# A minibinder against interferon lambda-1

Our target is interferon lambda-1: MGRFQSLSPRELDAFKKAKDALEESLSTKNWSCASRPFPRIRDLRHLQVWERPVALEAELDLTLKVLEALTDSSLGTVLDQPLRTLHLIRWELQACVRARPTAGPRPRGRLQHWLHRLQEASKKESQGCLEASVTFNLFRLLTQDLKWVASGHLRA

Our starting binder: MEDERYTFEDFYEEFMEDFREFAEENPPFGGFFEEFMEAESPAEFLIFALMLISQLLNELDERQ

The predicted pose of the binder on its target:
């Protein structure tokens, strides 16, 4: 019940103070993407259980790269704590990947497609596209995808 | 055309579907629904999304 709380007054104030600086930086960006960086029907259930941490680690790597660049410009303190927690999550995902033998020297078809699509987007899409994409995908990652990794990895 | 361009409106529609489902299961976060509905620009909407994500990460950070 109390697991999810409203943002604290301190956190809300920090974001509101940073809003003008971030809004100025963001308001001039081209938000559209030439192609969808994350597949629209992305669904961990289509990956083998051992492949799910690999996929999420790759997505989190891109997410951290994009958000850290955003923080460097104008919001160094407002995202510091979130970024530390994301690094911890990535570390935990990396441990899951290393703890299981790879399914072989090559990713299976769906995983390979996901990894390729992420790599292409990170190289080809505008910064605005990437910032929007990782932010909205991160919400899904935190609210949906991590529980599937935990459940599928240990038990169904 | 014309291509598979993916616009901010597409991001908005997909995100709001996911958030609505999330908020039904997590009532304390329902307050963000008003913020998202009242956002006046893509930048403002993105900032509210970052605020929500920061709150979610705070919940995870409580385990330290």
């Amino acid at each position: 019940m109390g697991r999810f709380q409203s943002l604290s007054p301190r956190e809300l104030d920090a974001f509101k103070k940073a809003k003008d600086a971030l809004e100025e930086s963001l308001s001039t960006k081209n938000w559209s993407c030439a192609s969808r960086p994350f597949p629209r029907i992305r669904d961990l259930r289509h990956l083998q259980v051992w492949e799910r941490p690999v996929a999420l680690e790759a997505e989190l790597d891109l997410t951290l790269k994009v958000l850290e660049a955003l923080t460097d410009s104008s919001l160094g303190t407002v995202l510091d704590q979130p970024l530390r927690t994301l690094h911890l999550i990535r570390w935990e995902l990396q441990a899951c990947v290393r703890a299981r033998p790879t399914a072989g020297p090559r990713p299976r078809g769906r995983l390979q497609h996901w990894l390729h699509r992420l790599q292409e987007a990170s190289k080809k899409e505008s910064q605005g596209c990437l910032e929007a994409s990782v932010t909205f995908n991160l919400f899904r990652l935190l609210t949906q995808d991590l529980k599937w990794v935990a459940s599928g990895h240990l038990r169904a | 055309m014309e291509d598979e361009r993916y616009t901010f409106e597409d991001f908005y529609e997909e995100f709001m579907e996911d958030f609505r489902e999330f908020a039904e299961e997590n009532p304390p976060f329902g307050g963000f629904f008003e913020e998202f509905m009242e956002a006046e620009s893509p930048a403002e909407f993105l900032i509210f999304a970052l605020m929500l994500i920061s709150q979610l990460l705070n919940e995870l950070d409580e385990r330290q």

Every structure and binding outcome here is a computed estimate, and none has been measured.

## Around the target's Phe136 and Phe139

We begin with p.Phe15Trp and p.Asp18Trp. In the starting design, our reference, binder Phe15 rests on target Phe136 and Phe139, while binder Asp18 touches Phe139 and forms a salt bridge with target Arg140. The variant is predicted to bind less tightly, so we drop it. Both tryptophans reach target Phe139, but the bridge is gone. Lost charge pairing or added bulk could be responsible.

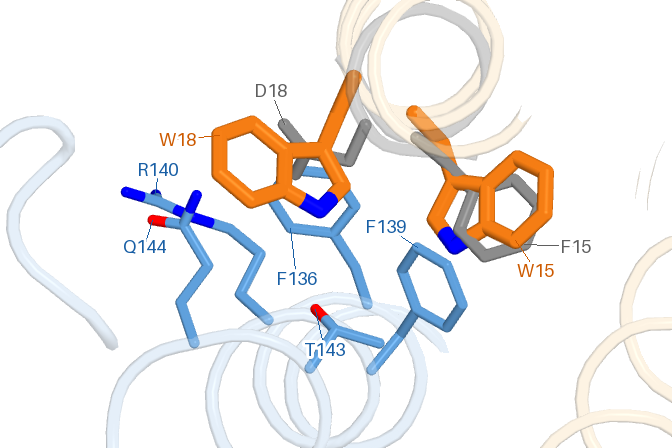
Here are p.Phe15Trp and p.Asp18Trp by target Phe136, Phe139 and Arg140, with old side chains gray, new ones orange and the target blue. These views use one predicted model apiece and draw its polar contacts as dashes; a bond that most other predictions lack is treated as absent in the text.

Next come p.Ala49Asp and p.Ile53Phe, in the binder's third helix. Ala49 sits against target Phe136, and Ile53 against target Thr135 and Leu138. Predicted affinity worsens sharply, and the reference stays. The binder shifts: its Asp49 only grazes target Phe139, and its Phe53 lands on target Thr143. A charge and a large ring probably fit poorly on this greasy surface.

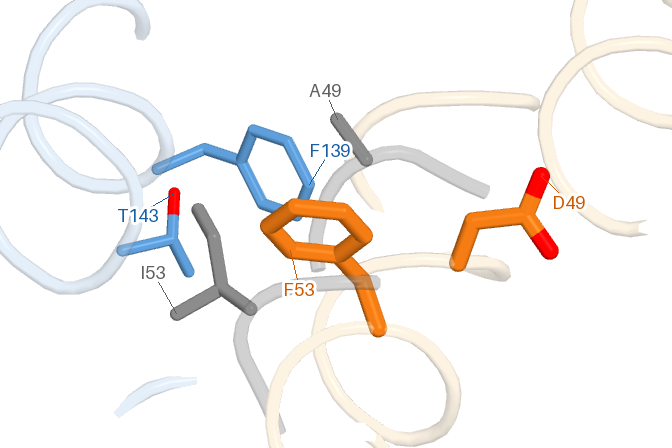
We see p.Ala49Asp and p.Ile53Phe near target Phe139 and Thr143, with the old binder laid onto the new pose.

Now take p.Ile53Pro and p.Asp61Asn. Binder Ile53 again starts on target Thr135 and Leu138, while binder Asp61 skims target Gln81 and Thr85. With these in place, predicted binding falls steeply, and we discard them. No reliable complex emerges. Proline is the natural suspect, since it lacks the backbone hydrogen a helix needs.

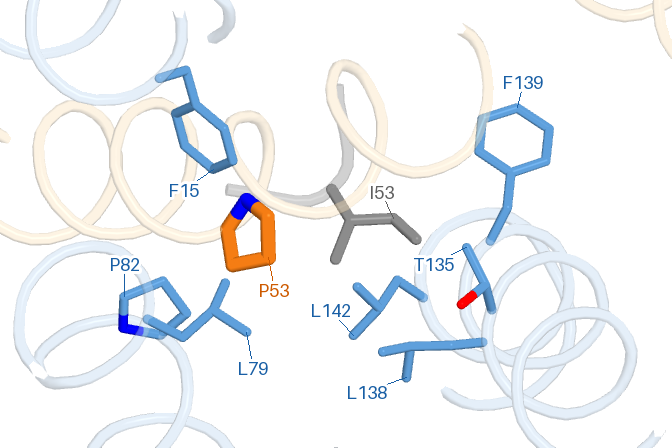
This is p.Ile53Pro, overlaid on the reference pose near target Thr135, Leu138 and Phe139.

The following round pairs p.Phe22Ile with p.Asn58Asp. Binder Phe22 covers target Phe139 and Thr143, and binder Asn58 hydrogen-bonds to target Glu11 and Gln81. The short version: likely much worse binding, so neither stays. Binder Ile22 meets target Thr143 and Gln144 but leaves Phe139, and binder Asp58 loses the hydrogen bonds. Lost aromatic packing may matter, as may an acid near target Glu11.

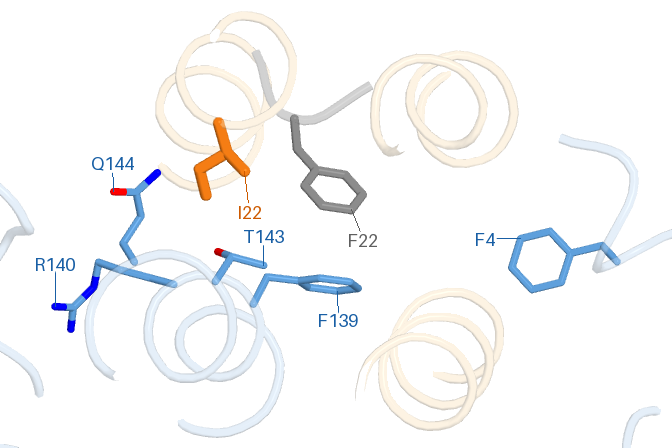
Here p.Phe22Ile appears beside target Phe139, Thr143 and Gln144.

## The flanks of the interface

We turn to p.Phe11Tyr and p.Phe29Glu. Binder Phe11 nestles among target Cys33, Ala132, Ser133 and Phe136, while binder Phe29 leans on target Phe4. If these are introduced, the predicted verdict is severe impairment, and the reference holds. There is no trustworthy pose to inspect, but both swaps put polar groups where a plain ring makes contact, which may be costly.

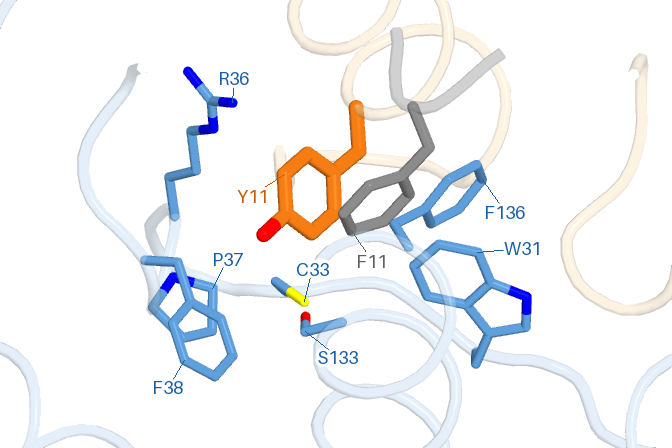
We see p.Phe11Tyr among target Cys33, Ser133 and Phe136.

What about p.Leu52Val with p.Asp61Tyr? Binder Leu52 touches target Phe139, and binder Asp61 lies just within reach of target Gln81 and Thr85. In the model, the binder appears to hold on about as tightly, so we keep the reference. Its Val52 still reaches target Phe139, and its Tyr61 settles on target Thr85. Both positions seem to allow some latitude.

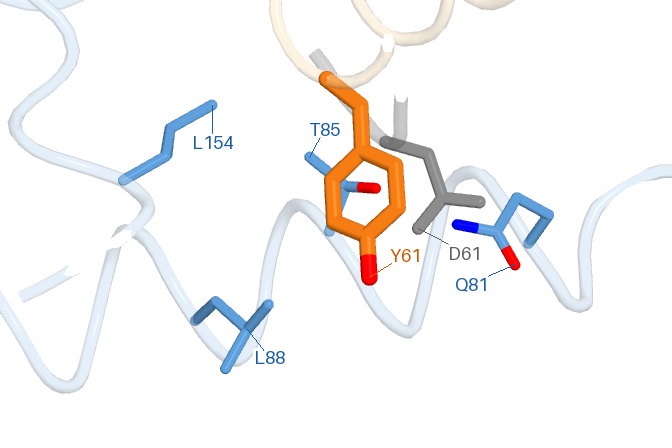
This is p.Asp61Tyr near target Gln81, Thr85 and Leu88.

## Along the target's Leu22, Leu26 and Trp31

Next are p.Ala43Lys and p.Leu50Met, both in the third helix. Binder Ala43 touches target Glu23 and Leu26, and binder Leu50 touches target Thr135. The complex is predicted to be tighter, and this variant becomes the reference. Binder Lys43 hydrogen-bonds to the backbone of target Glu23 and Leu26 and lies against Trp31. Binder Met50 keeps target Thr135 and adds Leu22 and Leu26. Long, flexible side chains seem to reach more of this surface, though we cannot divide the credit.

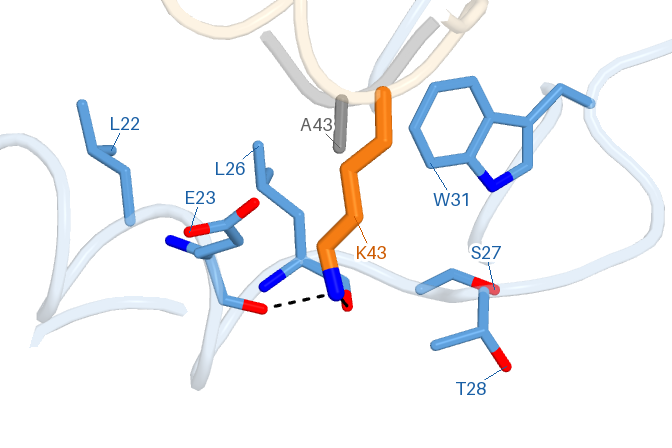
Here p.Ala43Lys sits by target Glu23, Leu26 and Trp31.

From there we try p.Phe19Val and p.Lys43Trp. Binder Phe19 contacts target Phe139, and binder Lys43 makes the backbone bonds we just met. Predicted affinity drops heavily, so the pair is set aside. The binder finds no dependable placement. Tryptophan cannot mimic lysine's slender reach and charged tip, and valine offers less surface than phenylalanine; either could explain it.

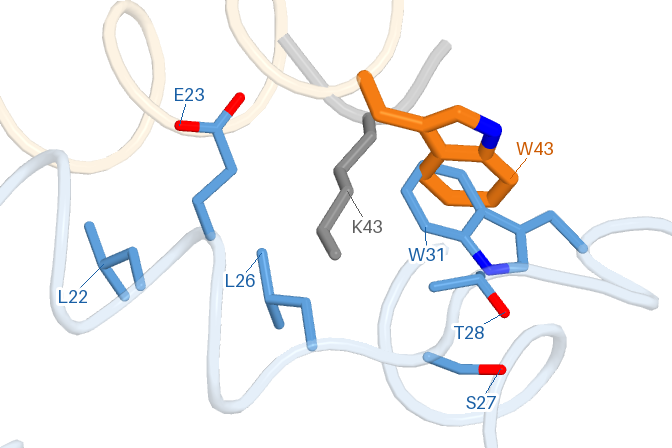
We see p.Lys43Trp overlaid on the reference pose, by target Glu23, Leu26 and Trp31.

## The target's N-terminus and the stretch near Pro82

Consider p.Gly31Tyr with p.Asp61Asn. Binder Gly31 brushes target Met1, Gly2 and Arg3, and in this reference binder Asp61 hydrogen-bonds to target Gln81. With these swaps, modelled binding falls, and we pass on them. Binder Tyr31 finds target Phe4, but binder Asn61 loses the hydrogen bond and binder Phe8 leaves target Phe136. Perhaps the new contact cannot offset those losses.

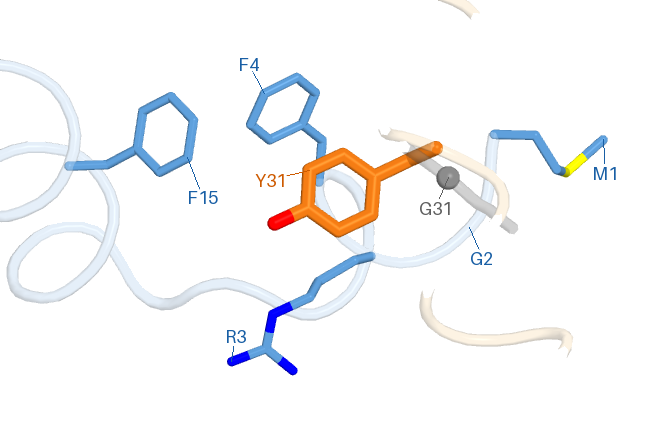
This is p.Gly31Tyr near target Met1, Arg3 and Phe4.

Now come p.Pro42Ala and p.Ser54Glu. Binder Pro42 rests on target Trp31, while binder Ser54 hardly reaches target Leu79 and Pro82. In short, we expect far worse binding, and the reference stands. No convincing pose is found. Glutamate would bring a charge to a nonpolar patch, and losing proline may loosen the start of the third helix.

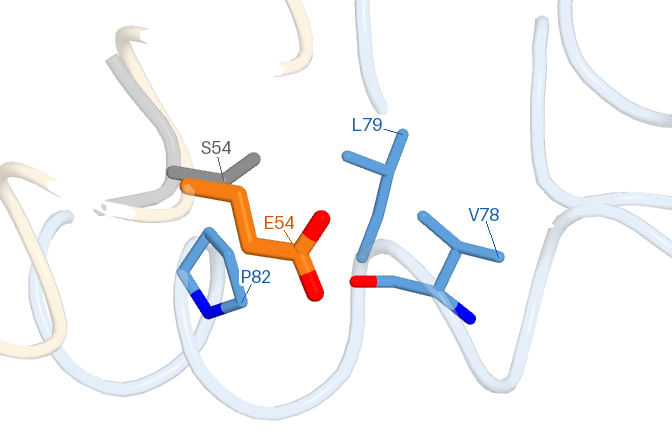
Here p.Ser54Glu is overlaid on the reference pose by target Val78, Leu79 and Pro82.

The next round combines p.Tyr6Met and p.Ser54Met. Binder Tyr6, in the opening loop, pairs backbones with target Cys33 and both touches and hydrogen-bonds to target Arg36. Binder Ser54 still sits just short of target Leu79 and Pro82. The computed verdict is improvement, and we adopt both.

Binder Met6 keeps the backbone pairing and the packing, while binder Glu4 gains a backbone bond and a salt bridge to target Arg36. Binder Met54 now lies on target Val78, Leu79 and Pro82. Filling that greasy patch is a plausible reason, though the rearranged loop may contribute.

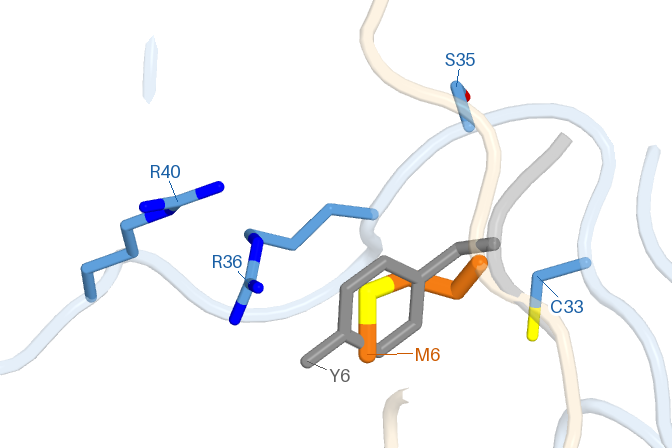
We see p.Tyr6Met beside target Cys33, Ser35 and Arg36.

On that background we try p.Gly31Glu and p.Asn58Ile. Binder Gly31 grazes target Met1 and Gly2, and binder Asn58 now only skims target Gln81. The binder appears, by prediction, to bind about as tightly, so the reference is unchanged. Its Glu31 reaches target Arg3 and Phe4, while its Ile58 stays marginal. These edge positions apparently contribute little here.

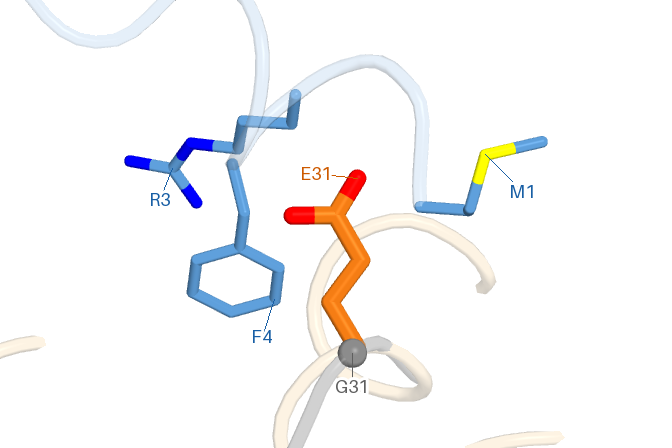
This is p.Gly31Glu near target Met1, Arg3 and Phe4.

## Across the face, from the target's Lys19 to Phe139

Next we have p.Phe32Tyr and p.Met51Ile. Binder Phe32 touches target Phe15, and binder Met51 touches target Phe15 and Lys19. The modelled complex is about as tight as the reference, which we retain. Binder Tyr32 moves to target Phe4, and binder Ile51 keeps the same partners. Similar chemistry seems enough to preserve the fit.

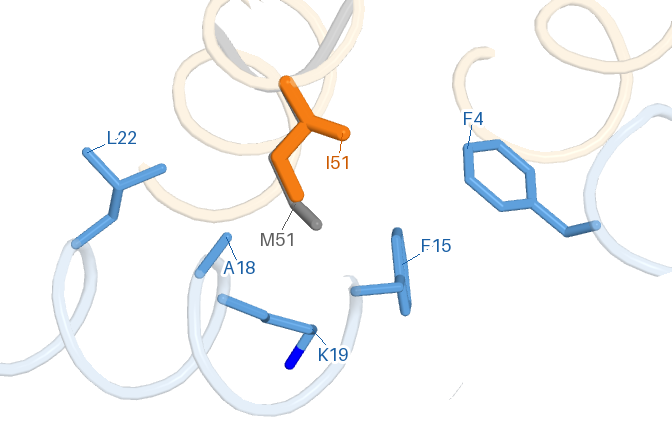
Here p.Met51Ile lies by target Phe15, Lys19 and Leu22.

Then come p.Asp3Asn and p.Asp18Ser. Binder Asp3 touches target Ser35 and forms a salt bridge with Arg117, while binder Asp18 now simply rests on target Phe139. Predicted affinity is roughly maintained, and we carry neither forward. Binder Asn3 gives up the bridge, and binder Ser18 still touches target Phe139. Neither acid looks essential in this design.

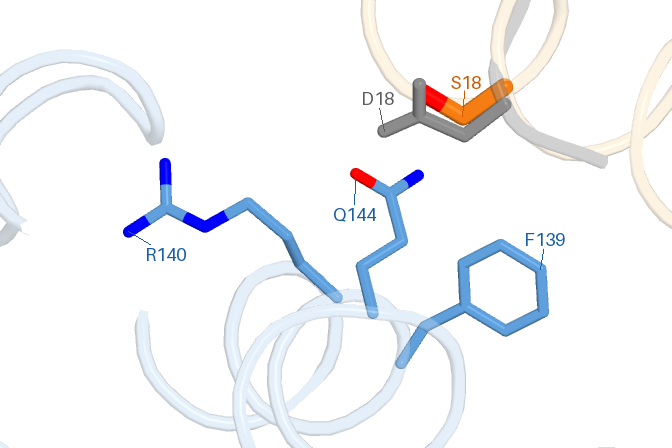
We see p.Asp18Ser near target Phe139, Arg140 and Gln144.

Now take p.Ala49Val and p.Ile53Tyr. Binder Ala49 faces target Phe136, and binder Ile53 fits against target Thr135, Leu138 and Phe139. With these in place, predicted binding plunges, and we reject them. No credible pose remains. Crowding is a reasonable guess, since both side chains grow, and it would also fit round two.

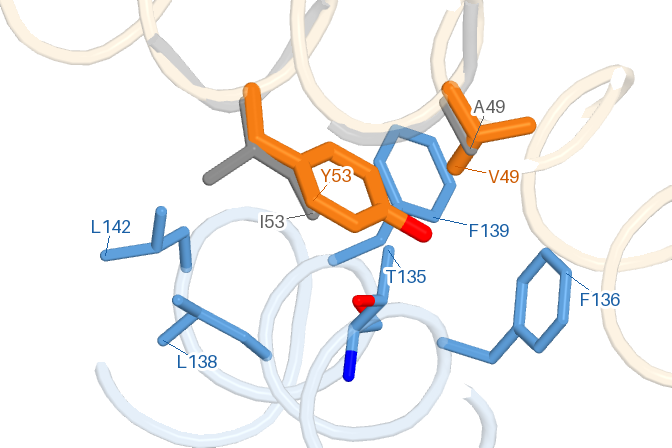
These are p.Ala49Val and p.Ile53Tyr, overlaid on the reference pose by target Thr135, Phe136 and Leu138.

We move to p.Glu44Arg and p.Gln55Asn. Binder Glu44 forms a salt bridge with target Lys19, and binder Gln55 touches target Arg3. The short version is likely far worse binding, so the reference stays. The complex cannot be placed with any certainty. Arginine may repel target Lys19, though the shortened side chain at binder position 55 could also matter.

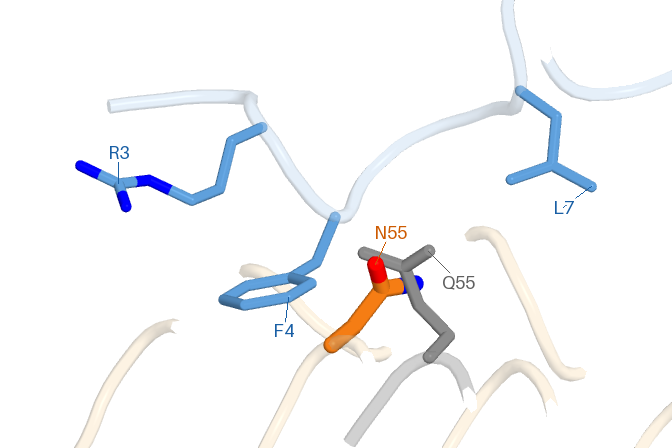
This is p.Gln55Asn near target Arg3, Phe4 and Leu7.

## What this target wants

The best design comes from round eleven and carries p.Tyr6Met, p.Ala43Lys, p.Leu50Met and p.Ser54Met: MEDERMTFEDFYEEFMEDFREFAEENPPFGGFFEEFMEAESPKEFLIFAMMLIMQLLNELDERQ

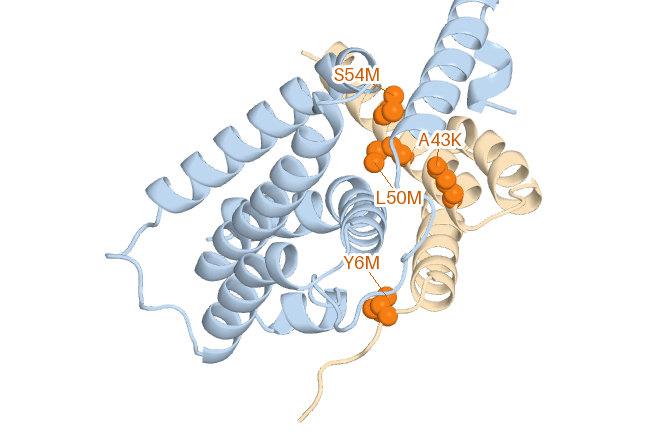
The whole final complex shows the target in pale blue, the binder in pale orange and the changed side chains as orange spheres.

Since swaps always come in pairs, our lessons about single positions are inferences. The predictions favor a nonpolar core around target Phe136 and Phe139, supplied by binder phenylalanines 11, 15, 19 and 22, a small Ala49 and an aliphatic Ile53. Binder Leu46 and Leu57, never varied, extend that packing.

Around the core, they favor flexible reach: binder Lys43 for the backbone of target Glu23 and Leu26, Met50 toward target Leu22 and Thr135, and Met54 on target Val78, Leu79 and Pro82. Binder Met6 preserves the backbone pairing with target Cys33.

Opposite target Lys19, binder Glu44 seems worth keeping. Its salt bridge vanishes in round six without an apparent penalty, so avoiding a positive charge may matter more than the bridge itself. Binder positions 3, 18, 31, 32, 51, 52, 58 and 61 each tolerate at least one substitute.

The predictions disfavor charges on the greasy patches, proline within the third helix, extra bulk at binder positions 49 and 53, and shrinking the phenylalanines that cover target Phe139.